# Swapping side chains on a minibinder for a NifU C-terminal domain protein

The target is a NIF system FeS cluster assembly NifU C-terminal domain-containing protein from Halobacteriaceae.

Target sequence: MSADNSERPTGDVDPERDLTERVETFLARNFPQIQLHGGTAGVEGVDAESGEVWLALGGACSGCGISPMTVGAIQSRLPQEVPEISTVHVDAGGTGGHF

Starting minibinder: SPPEEIFRRLMSMLDKWYALSPKDQKELNARLEDFMEKNGIKPKGGIFSLEDVDMLEKFMDEFIEEKRAEQ

Modelled complex:
């Protein structure tokens, strides 16, 4: 069966769970360095109606944080790859760096 | 396109950041935060401009050179 919009297998999809999985895929695809260097990257929340996502990023050690370049790259690219997202909030881990 | 160029340059800077020791990574993050605040980089809206990326690249390259000169 060829897939089209009317017969997508996502008929039971919770929009916020779908967006979360797509954002997680984006992070894994574009920022494998985070996990490879012992950091963490995850979705704290999504609001599908407003198009907002809250991300939690952490570095390899307590207090190391995550680079501002990572935050900027995500904020630049994520809305292009996931058009439903317009606003990206990032909590850059550790002892409370915030961007 | 500007968004693609910004992303590529930020990813290139990130590679350089990962090449630093954990101590230098922590120091650079603190100095970058101070630099960005003093220069108004990443105002409301959250997106770096090409001019912002130019300034960040220069600052980061100067930091790396400073560390290389120290050993």
């Amino acid at each position: 069966m060829s897939a089209d919009n009317s017969e997508r297998p996502t008929g039971d999809v919770d929009p916020e769970r779908d967006l979360t999985e797509r954002v997680e895929t984006f992070l894994a695809r574009n920022f494998p360095q985070i996990q490879l260097h012992g950091g963490t990257a995850g979705v704290e929340g999504v609001d599908a109606e407003s198009g907002e996502v809250w991300l939690a990023l952490g570095g390899a050690c307590s207090g190391c944080g995550i680079s501002p370049m990572t935050v900027g790259a995500i904020q630049s690219r994520l809305p292009q790859e996931v058009p439903e997202i317009s606003t990206v909030h990032v909590d850059a881990g550790g002892t409370g760096g915030h961007f | 396109s500007p968004p693609e160029e910004i992303f590529r340059r930020l990813m290139s800077m990130l590679d350089k950041w990962y090449a630093l020791s954990p101590k230098d990574q922590k120091e650079l993050n603190a100095r970058l935060e101070d630099f960005m605040e003093k220069n108004g980089i990443k105002p409301k809206g959250g997106i770096f401009s090409l001019e912002d990326v130019d300034m960040l690249e220069k600052f980061m390259d100067e930091f790396i050179e400073e560390k290389r000169a120290e050993q």

All structures and binding effects described here are computed, and none has been measured.

## What does F7H/L10D/Y18E do to the starting design?

Predicted binding is far weaker, so the starting design remains the current lead. All three swaps sit in the binder's first helix, where F7 rests against target A73 and R77, L10 against M69, G72 and A73, and Y18 against Q33 and H37. The variant has no reliable bound structure. Making this hydrophobic face polar is a likely cause, though no single swap can be blamed.

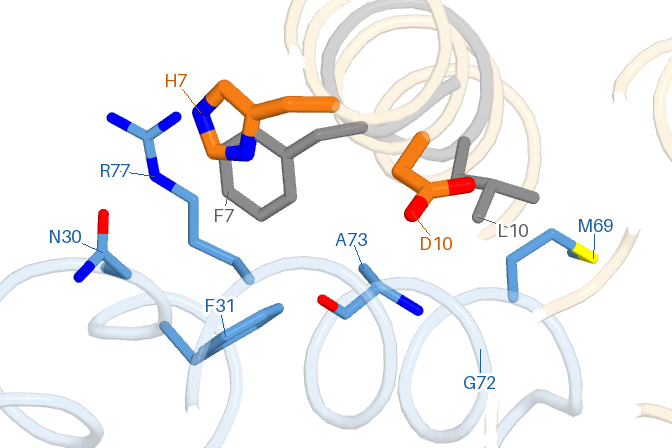
F7H and L10D are overlaid on the earlier pose near target F31, M69, A73 and R77, with old side chains gray, new ones orange and target residues blue. Only one of the repeated predictions is pictured each time, with dashes for its possible hydrogen bonds; the discussion ignores those that don't recur across predictions.

## How does I47P fare?

The swap is predicted to be beneficial and joins the current lead. In a binder loop, I47 only grazes target Q75, whereas proline packs against it. Proline's ring restricts the backbone, which may hold the loop in a shape that suits the target helix.

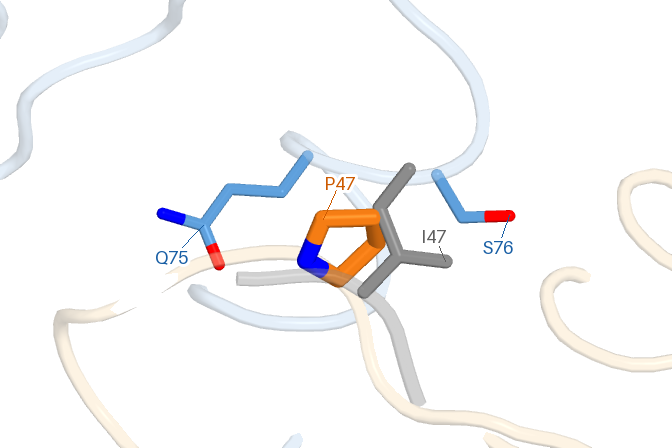
I47P is shown beside target Q75 and S76.

## What comes of K26Q/F48L?

Predicted binding is weaker, and the pair is dropped. In the binder's second helix, K26 brushes target G63 and C64, while glutamine packs on G63 and hydrogen-bonds to its backbone. In the binder loop, however, leucine hardly reaches target G72, which F48 covered, and P47 loses its packing on Q75. The looser loop may outweigh the new bond.

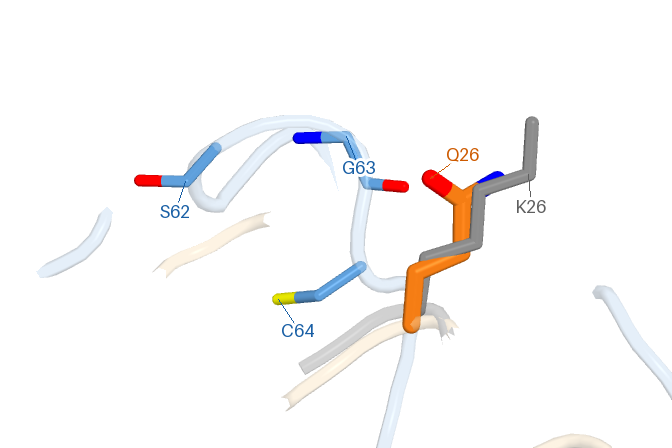
K26Q is shown with target S62, G63 and C64.

## Does E4D/P43S change anything?

The pair is predicted to be neutral and is not kept. E4, early in the first helix, lightly touches target R77 and Q80; aspartate forms a salt bridge with R77 and a hydrogen bond to Q80. Loop residue P43 skims target V71 and Q75, and serine makes a backbone hydrogen bond to Q75. Binder F7 loses contact with target F31. Polar bonds at the rim may gain little because water competes for them.

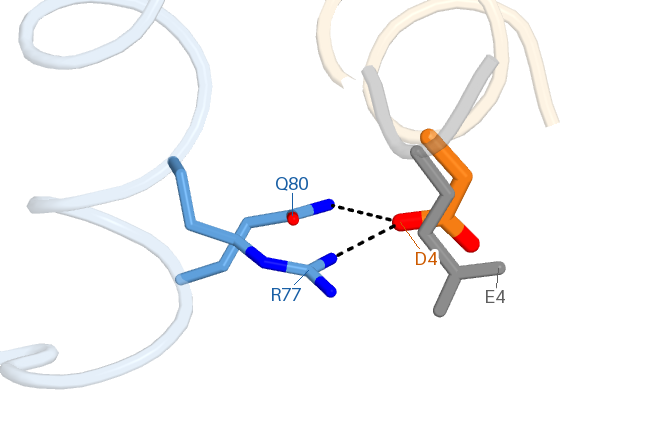
E4D is shown with target R77 and Q80.

## What about I6V/K42D?

Predicted binding is about the same, so the current lead stands. Valine in the first helix packs on target S76, which I6 only brushed, and loop position 42 has no lasting contact with either charge. Elsewhere, gains and losses seem to cancel: binder L14 trades target T70 for I66 and F48 gains P68, while F7 loses F31 and W17 loses S67.

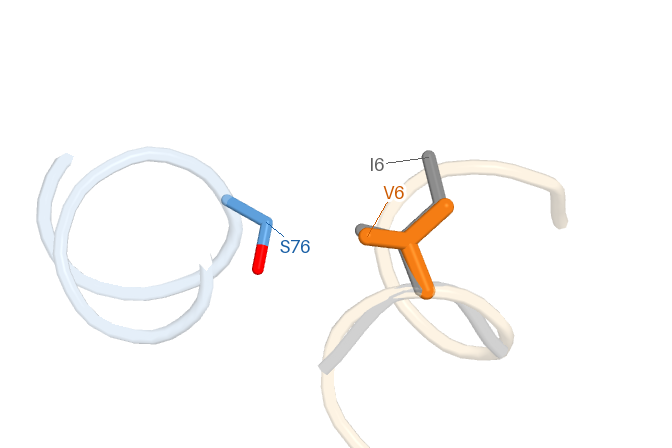
I6V is shown next to target S76.

## Where does E33D leave the design?

This swap is predicted to be neutral and is set aside. Glutamate and aspartate at this second-helix position both just graze target P68, so shortening the side chain while keeping its charge changes little.

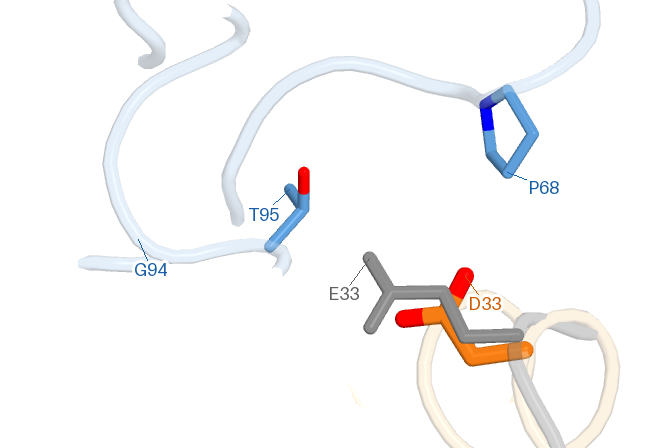
E33D is shown with target P68, G94 and T95.

## What happens with L14Y/W17F?

Predicted binding is stronger, and both first-helix swaps enter the current lead. L14 packed against target T70. Tyrosine keeps that contact, adds packing on F31 and Q33, and hydrogen-bonds to their backbone. W17 lay on target S67 and M69, while the smaller phenylalanine lies on G65 and S67. Binder P47 also gains target S76.

Tyrosine offers a ring for packing and a hydroxyl for backbone bonding, an apparently good match for this site, but the credit belongs to the pair.

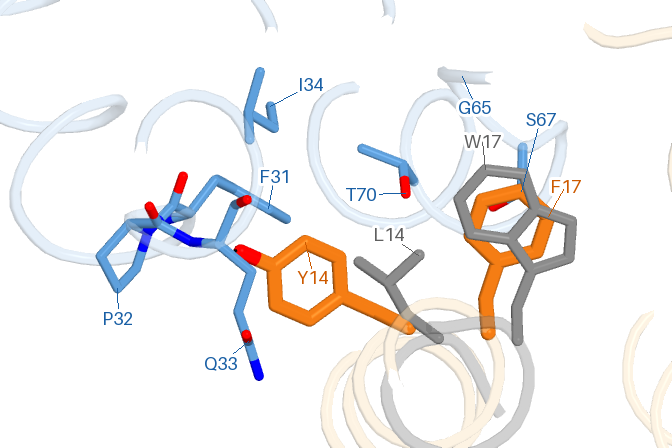
L14Y and W17F are shown among target F31, Q33, G65, S67 and T70.

## How does L10E/L32Y turn out?

The pair is predicted to be deleterious and is discarded. Glutamate at binder position 10 keeps target A73 and hydrogen-bonds to S76, but gives up leucine's packing on M69 and G72. In the second helix, tyrosine contacts target P68 and M69 as L32 did, while binder M60 loses M69. Poorer hydrophobic cover for M69 is a plausible cost.

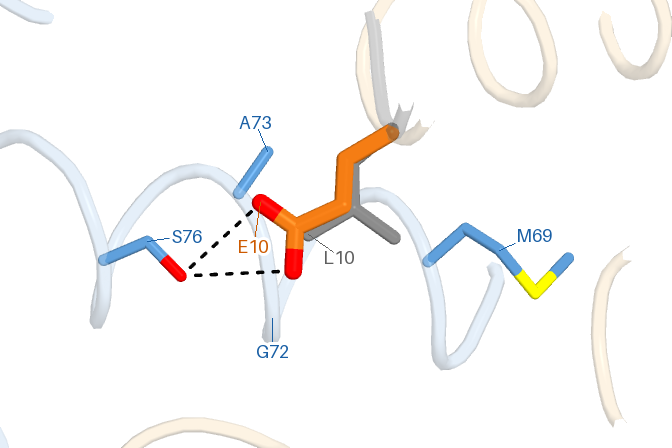
L10E is shown with target M69, G72, A73 and S76.

## What is the effect of Y18S/N29Y?

Predicted binding is much weaker, and neither swap is kept. Binder Y18 packed on target Q33, I34 and H37, whereas serine makes no stable contact. Tyrosine in the second helix retains N29's hydrogen bond to the target I66 backbone and adds packing on P68. The binder shifts, and Y14 loses its backbone bonds to target F31 and Q33. Removing the ring at 18 may unseat its neighbor, though N29Y could contribute.

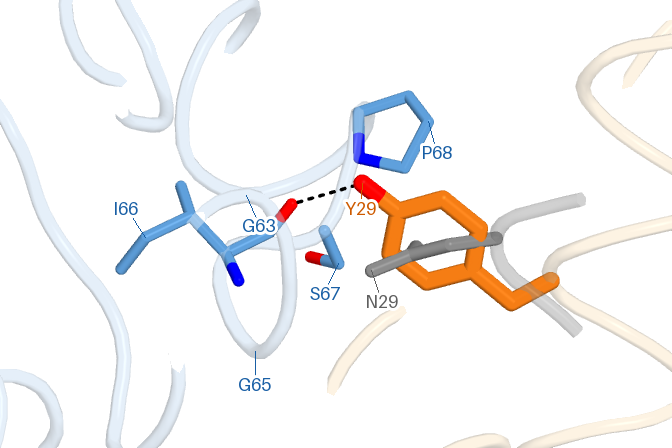
N29Y is shown beside target G65, I66, S67 and P68.

## And Y18E/K26V?

The pair is predicted to be strongly deleterious, leaving the current lead unchanged. Glutamate at 18 contacts and hydrogen-bonds to target H37 but abandons Q33 and I34. Binder K26 packs on target G63 and C64 in the current lead, while the shorter valine hardly reaches C64. Y14 again loses its backbone bonds. Either swap could be responsible.

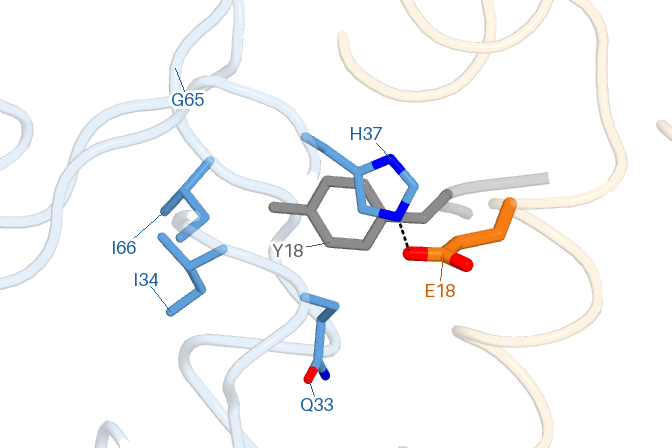
Y18E is shown with target Q33, I34 and H37.

## Does E4L matter?

Predicted binding is far weaker, and the swap is rejected. Glutamate only skims target R77, and leucine only skims R77 and Q80, so the local contacts do not explain the drop. Farther along the helix, binder Y14 loses its backbone bonds and F17 loses target S67. Since aspartate was tolerated alongside P43S, a negative charge near R77 may help position the helix.

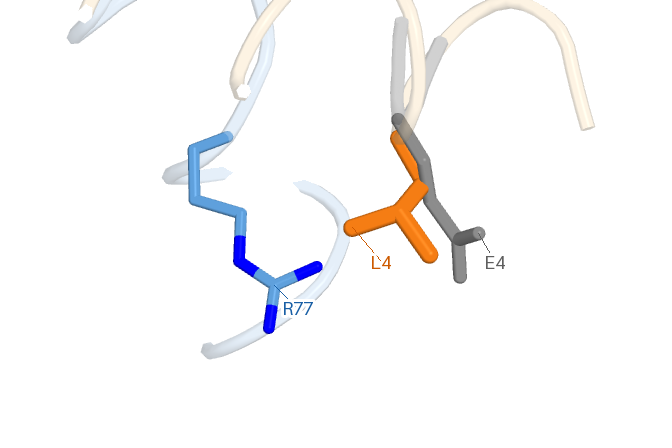
E4L is shown near target R77.

## What does Y18E do alone?

By itself, it is predicted to be highly deleterious and is not adopted. Glutamate hydrogen-bonds to target H37, but tyrosine's packing on Q33, I34 and H37 disappears, along with binder Y14's backbone bonds and its packing on target F31. This swap alone is therefore enough for a large predicted loss, suggesting that the two tyrosines work together.

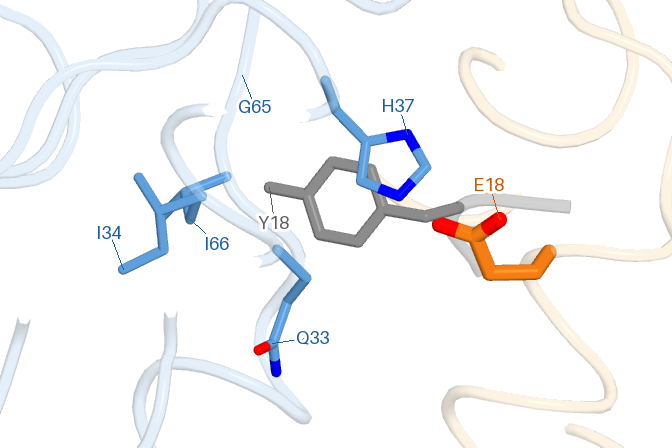
Y18E is shown among target Q33, I34, H37, G65 and I66.

## What follows from M11K?

Predicted binding becomes much weaker, so M11 stays. This first-helix methionine packs on target F31, and lysine touches both N30 and F31. The binder shifts, however, with F17 losing target S67, K26 losing G63 and L32 losing P68, despite new contacts from Y14 and N29. A charge may be hard to accommodate beside the nonpolar ring of F31.

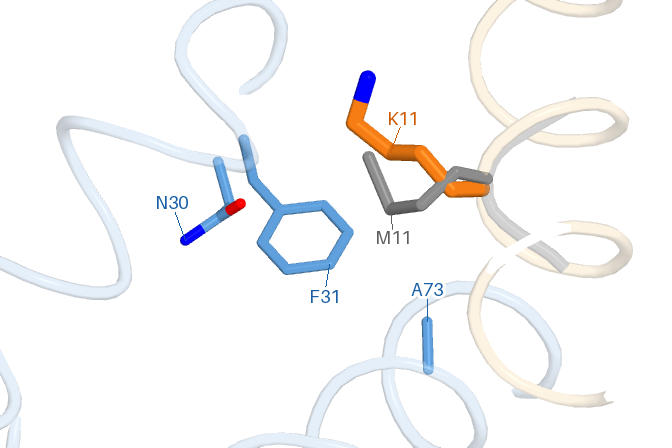
M11K is shown with target N30, F31 and A73.

## How does the design respond to Y14A?

The swap is predicted to be strongly deleterious, and tyrosine is retained. Alanine only brushes target S67, M69 and T70, with neither the reach to pack on F31 and Q33 nor a hydroxyl to bond to their backbone. Binder Y18 also loses target Q33. This supports Y14 as an anchor, without separating the value of its ring from that of its hydroxyl.

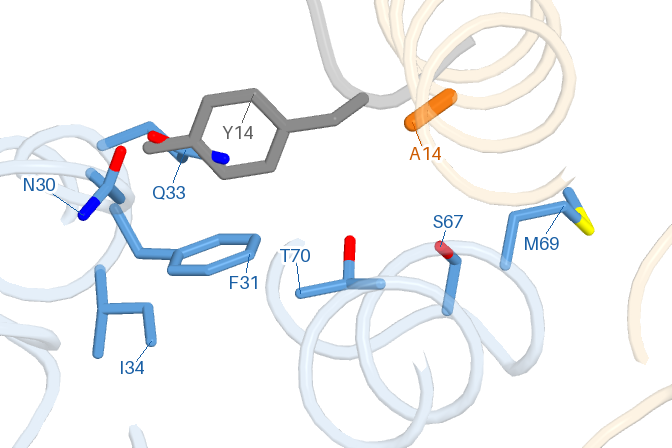
Y14A is shown with target F31, Q33, S67, M69 and T70.

## What does L32V bring?

Predicted binding is far weaker, and the current lead holds. Binder L32 packs against target P68 and M69, which valine scarcely reaches. K26 also loses target G63, and P47 loses S76. Both side chains are hydrophobic, so the cost probably reflects valine's shorter reach and perhaps its lower preference for helices.

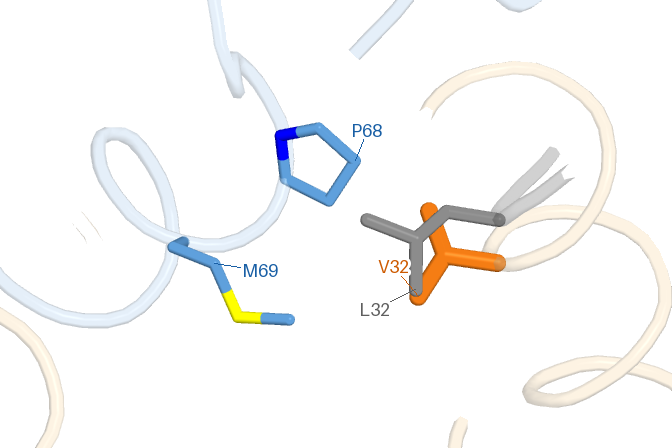
L32V is shown against target P68 and M69.

## How does F17M compare?

The swap is predicted to be very deleterious and is dropped. Binder F17 lies across target G65 and S67, while methionine keeps only S67, and binder K26 loses G63. A flat, rigid ring may cover this glycine-rich loop better than a flexible chain can.

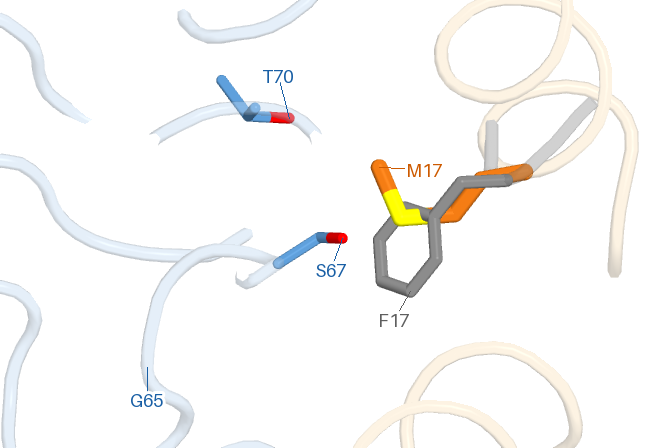
F17M is shown with target G65, S67 and T70.

## What about F17I?

Predicted binding is weaker, so F17 remains. Isoleucine leaves target G65 and only grazes S67, M69 and T70. Binder E4 gains a salt bridge with target R77, but F7, L10 and L32 each lose some packing. An aromatic ring again seems preferable, though the contacts do not explain why isoleucine costs less than methionine.

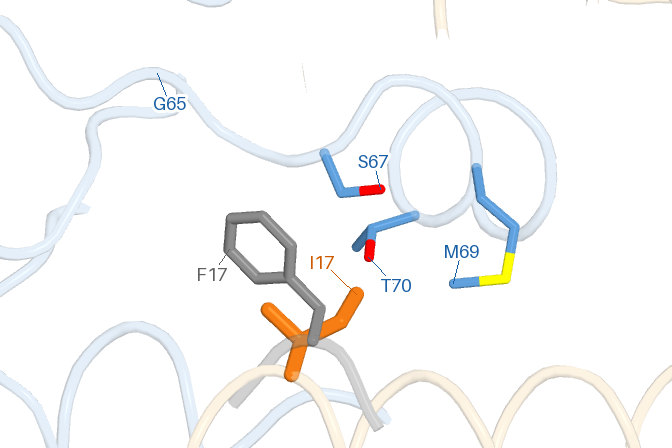
F17I is shown among target G65, S67, M69 and T70.

## What results from I6L/Y18R?

The pair is predicted to be strongly deleterious and is left behind. Leucine at binder position 6 grazes target S76 just as isoleucine did. Arginine at 18 keeps target Q33 but loses I34 and H37, and binder Y14's backbone bonds vanish again. The resemblance to Y18E points toward the missing ring, although Y18R is not tested alone.

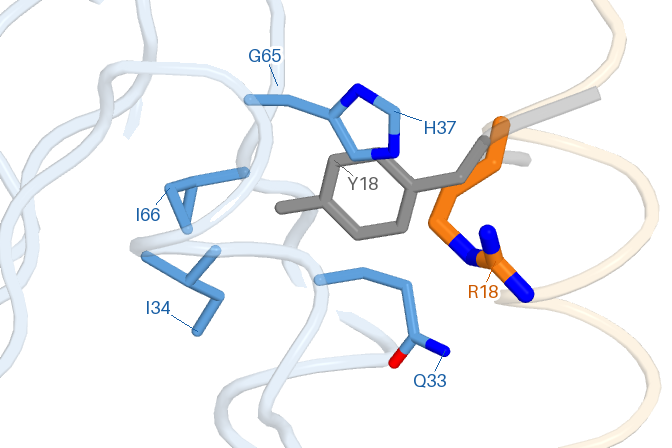
Y18R is shown with target Q33, I34 and H37.

## How does A19Y/P22I/E33D fare?

Predicted binding is stronger, and all three swaps join the current lead. At the start of the second helix, P22 only brushes target C64, whereas isoleucine packs against it. Binder positions 19 and 33 make no lasting target contact before or after. Hydrophobic packing on the cysteine is a plausible explanation, but no design isolates P22I.

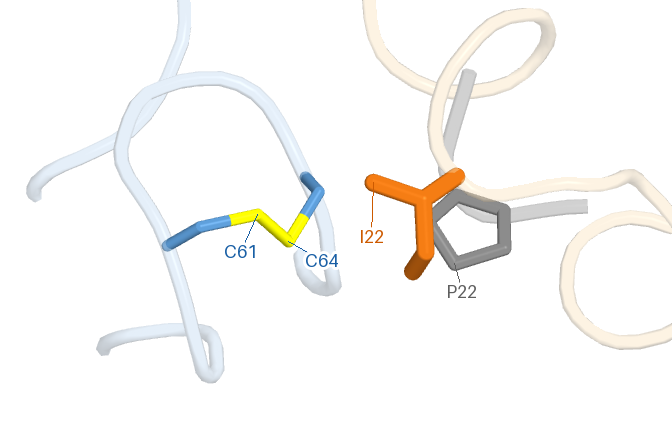
P22I is shown beside target C61 and C64.

## The final design

The best design overall carries L14Y/W17F/A19Y/P22I/E33D/I47P. Its predicted binding is far stronger than the starting design's, and its interface is modelled with confidence.

Final sequence: SPPEEIFRRLMSMYDKFYYLSIKDQKELNARLDDFMEKNGIKPKGGPFSLEDVDMLEKFMDEFIEEKRAEQ

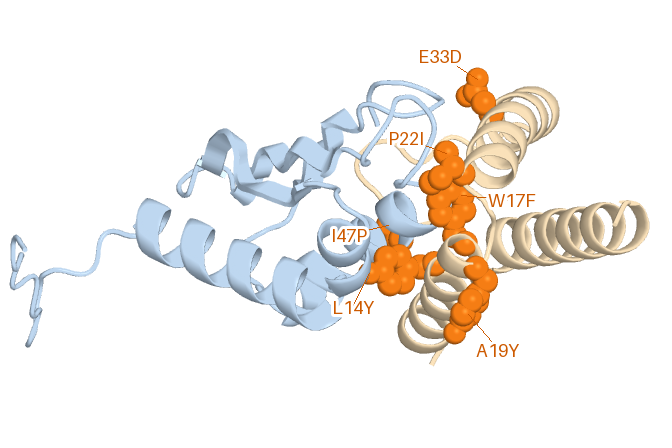
The final complex shows the target in pale blue, the binder in pale orange and the side chains changed from the start as orange spheres.

## What this target wants from a binder

The predictions favor an aromatic cluster on the binder's first helix. Y14 packs on target F31, Q33 and T70 and bonds to the F31 and Q33 backbone. F17 covers target G65 through S67, and Y18 packs on Q33, H37 and G65.

They also favor hydrophobic cover for the target helix running from P68. Binder L10, M13, L32 and M60 surround M69, while F7, M36 and F48 cover neighboring residues and P47 meets S76. M11 supplies a nonpolar partner for target F31. Along the target's C61–I66 loop, the final model uses packing from I22 and K26 and backbone hydrogen bonds from Q25 and N29.

The predictions argue against losing the rings at 14, 17 or 18, shortening L32, putting lysine at 11 or replacing the acid at 4 with leucine. Designs with an acid at 10 also fare worse, though always alongside other swaps. A new hydrogen bond is generally a poor trade in these models when it costs existing packing.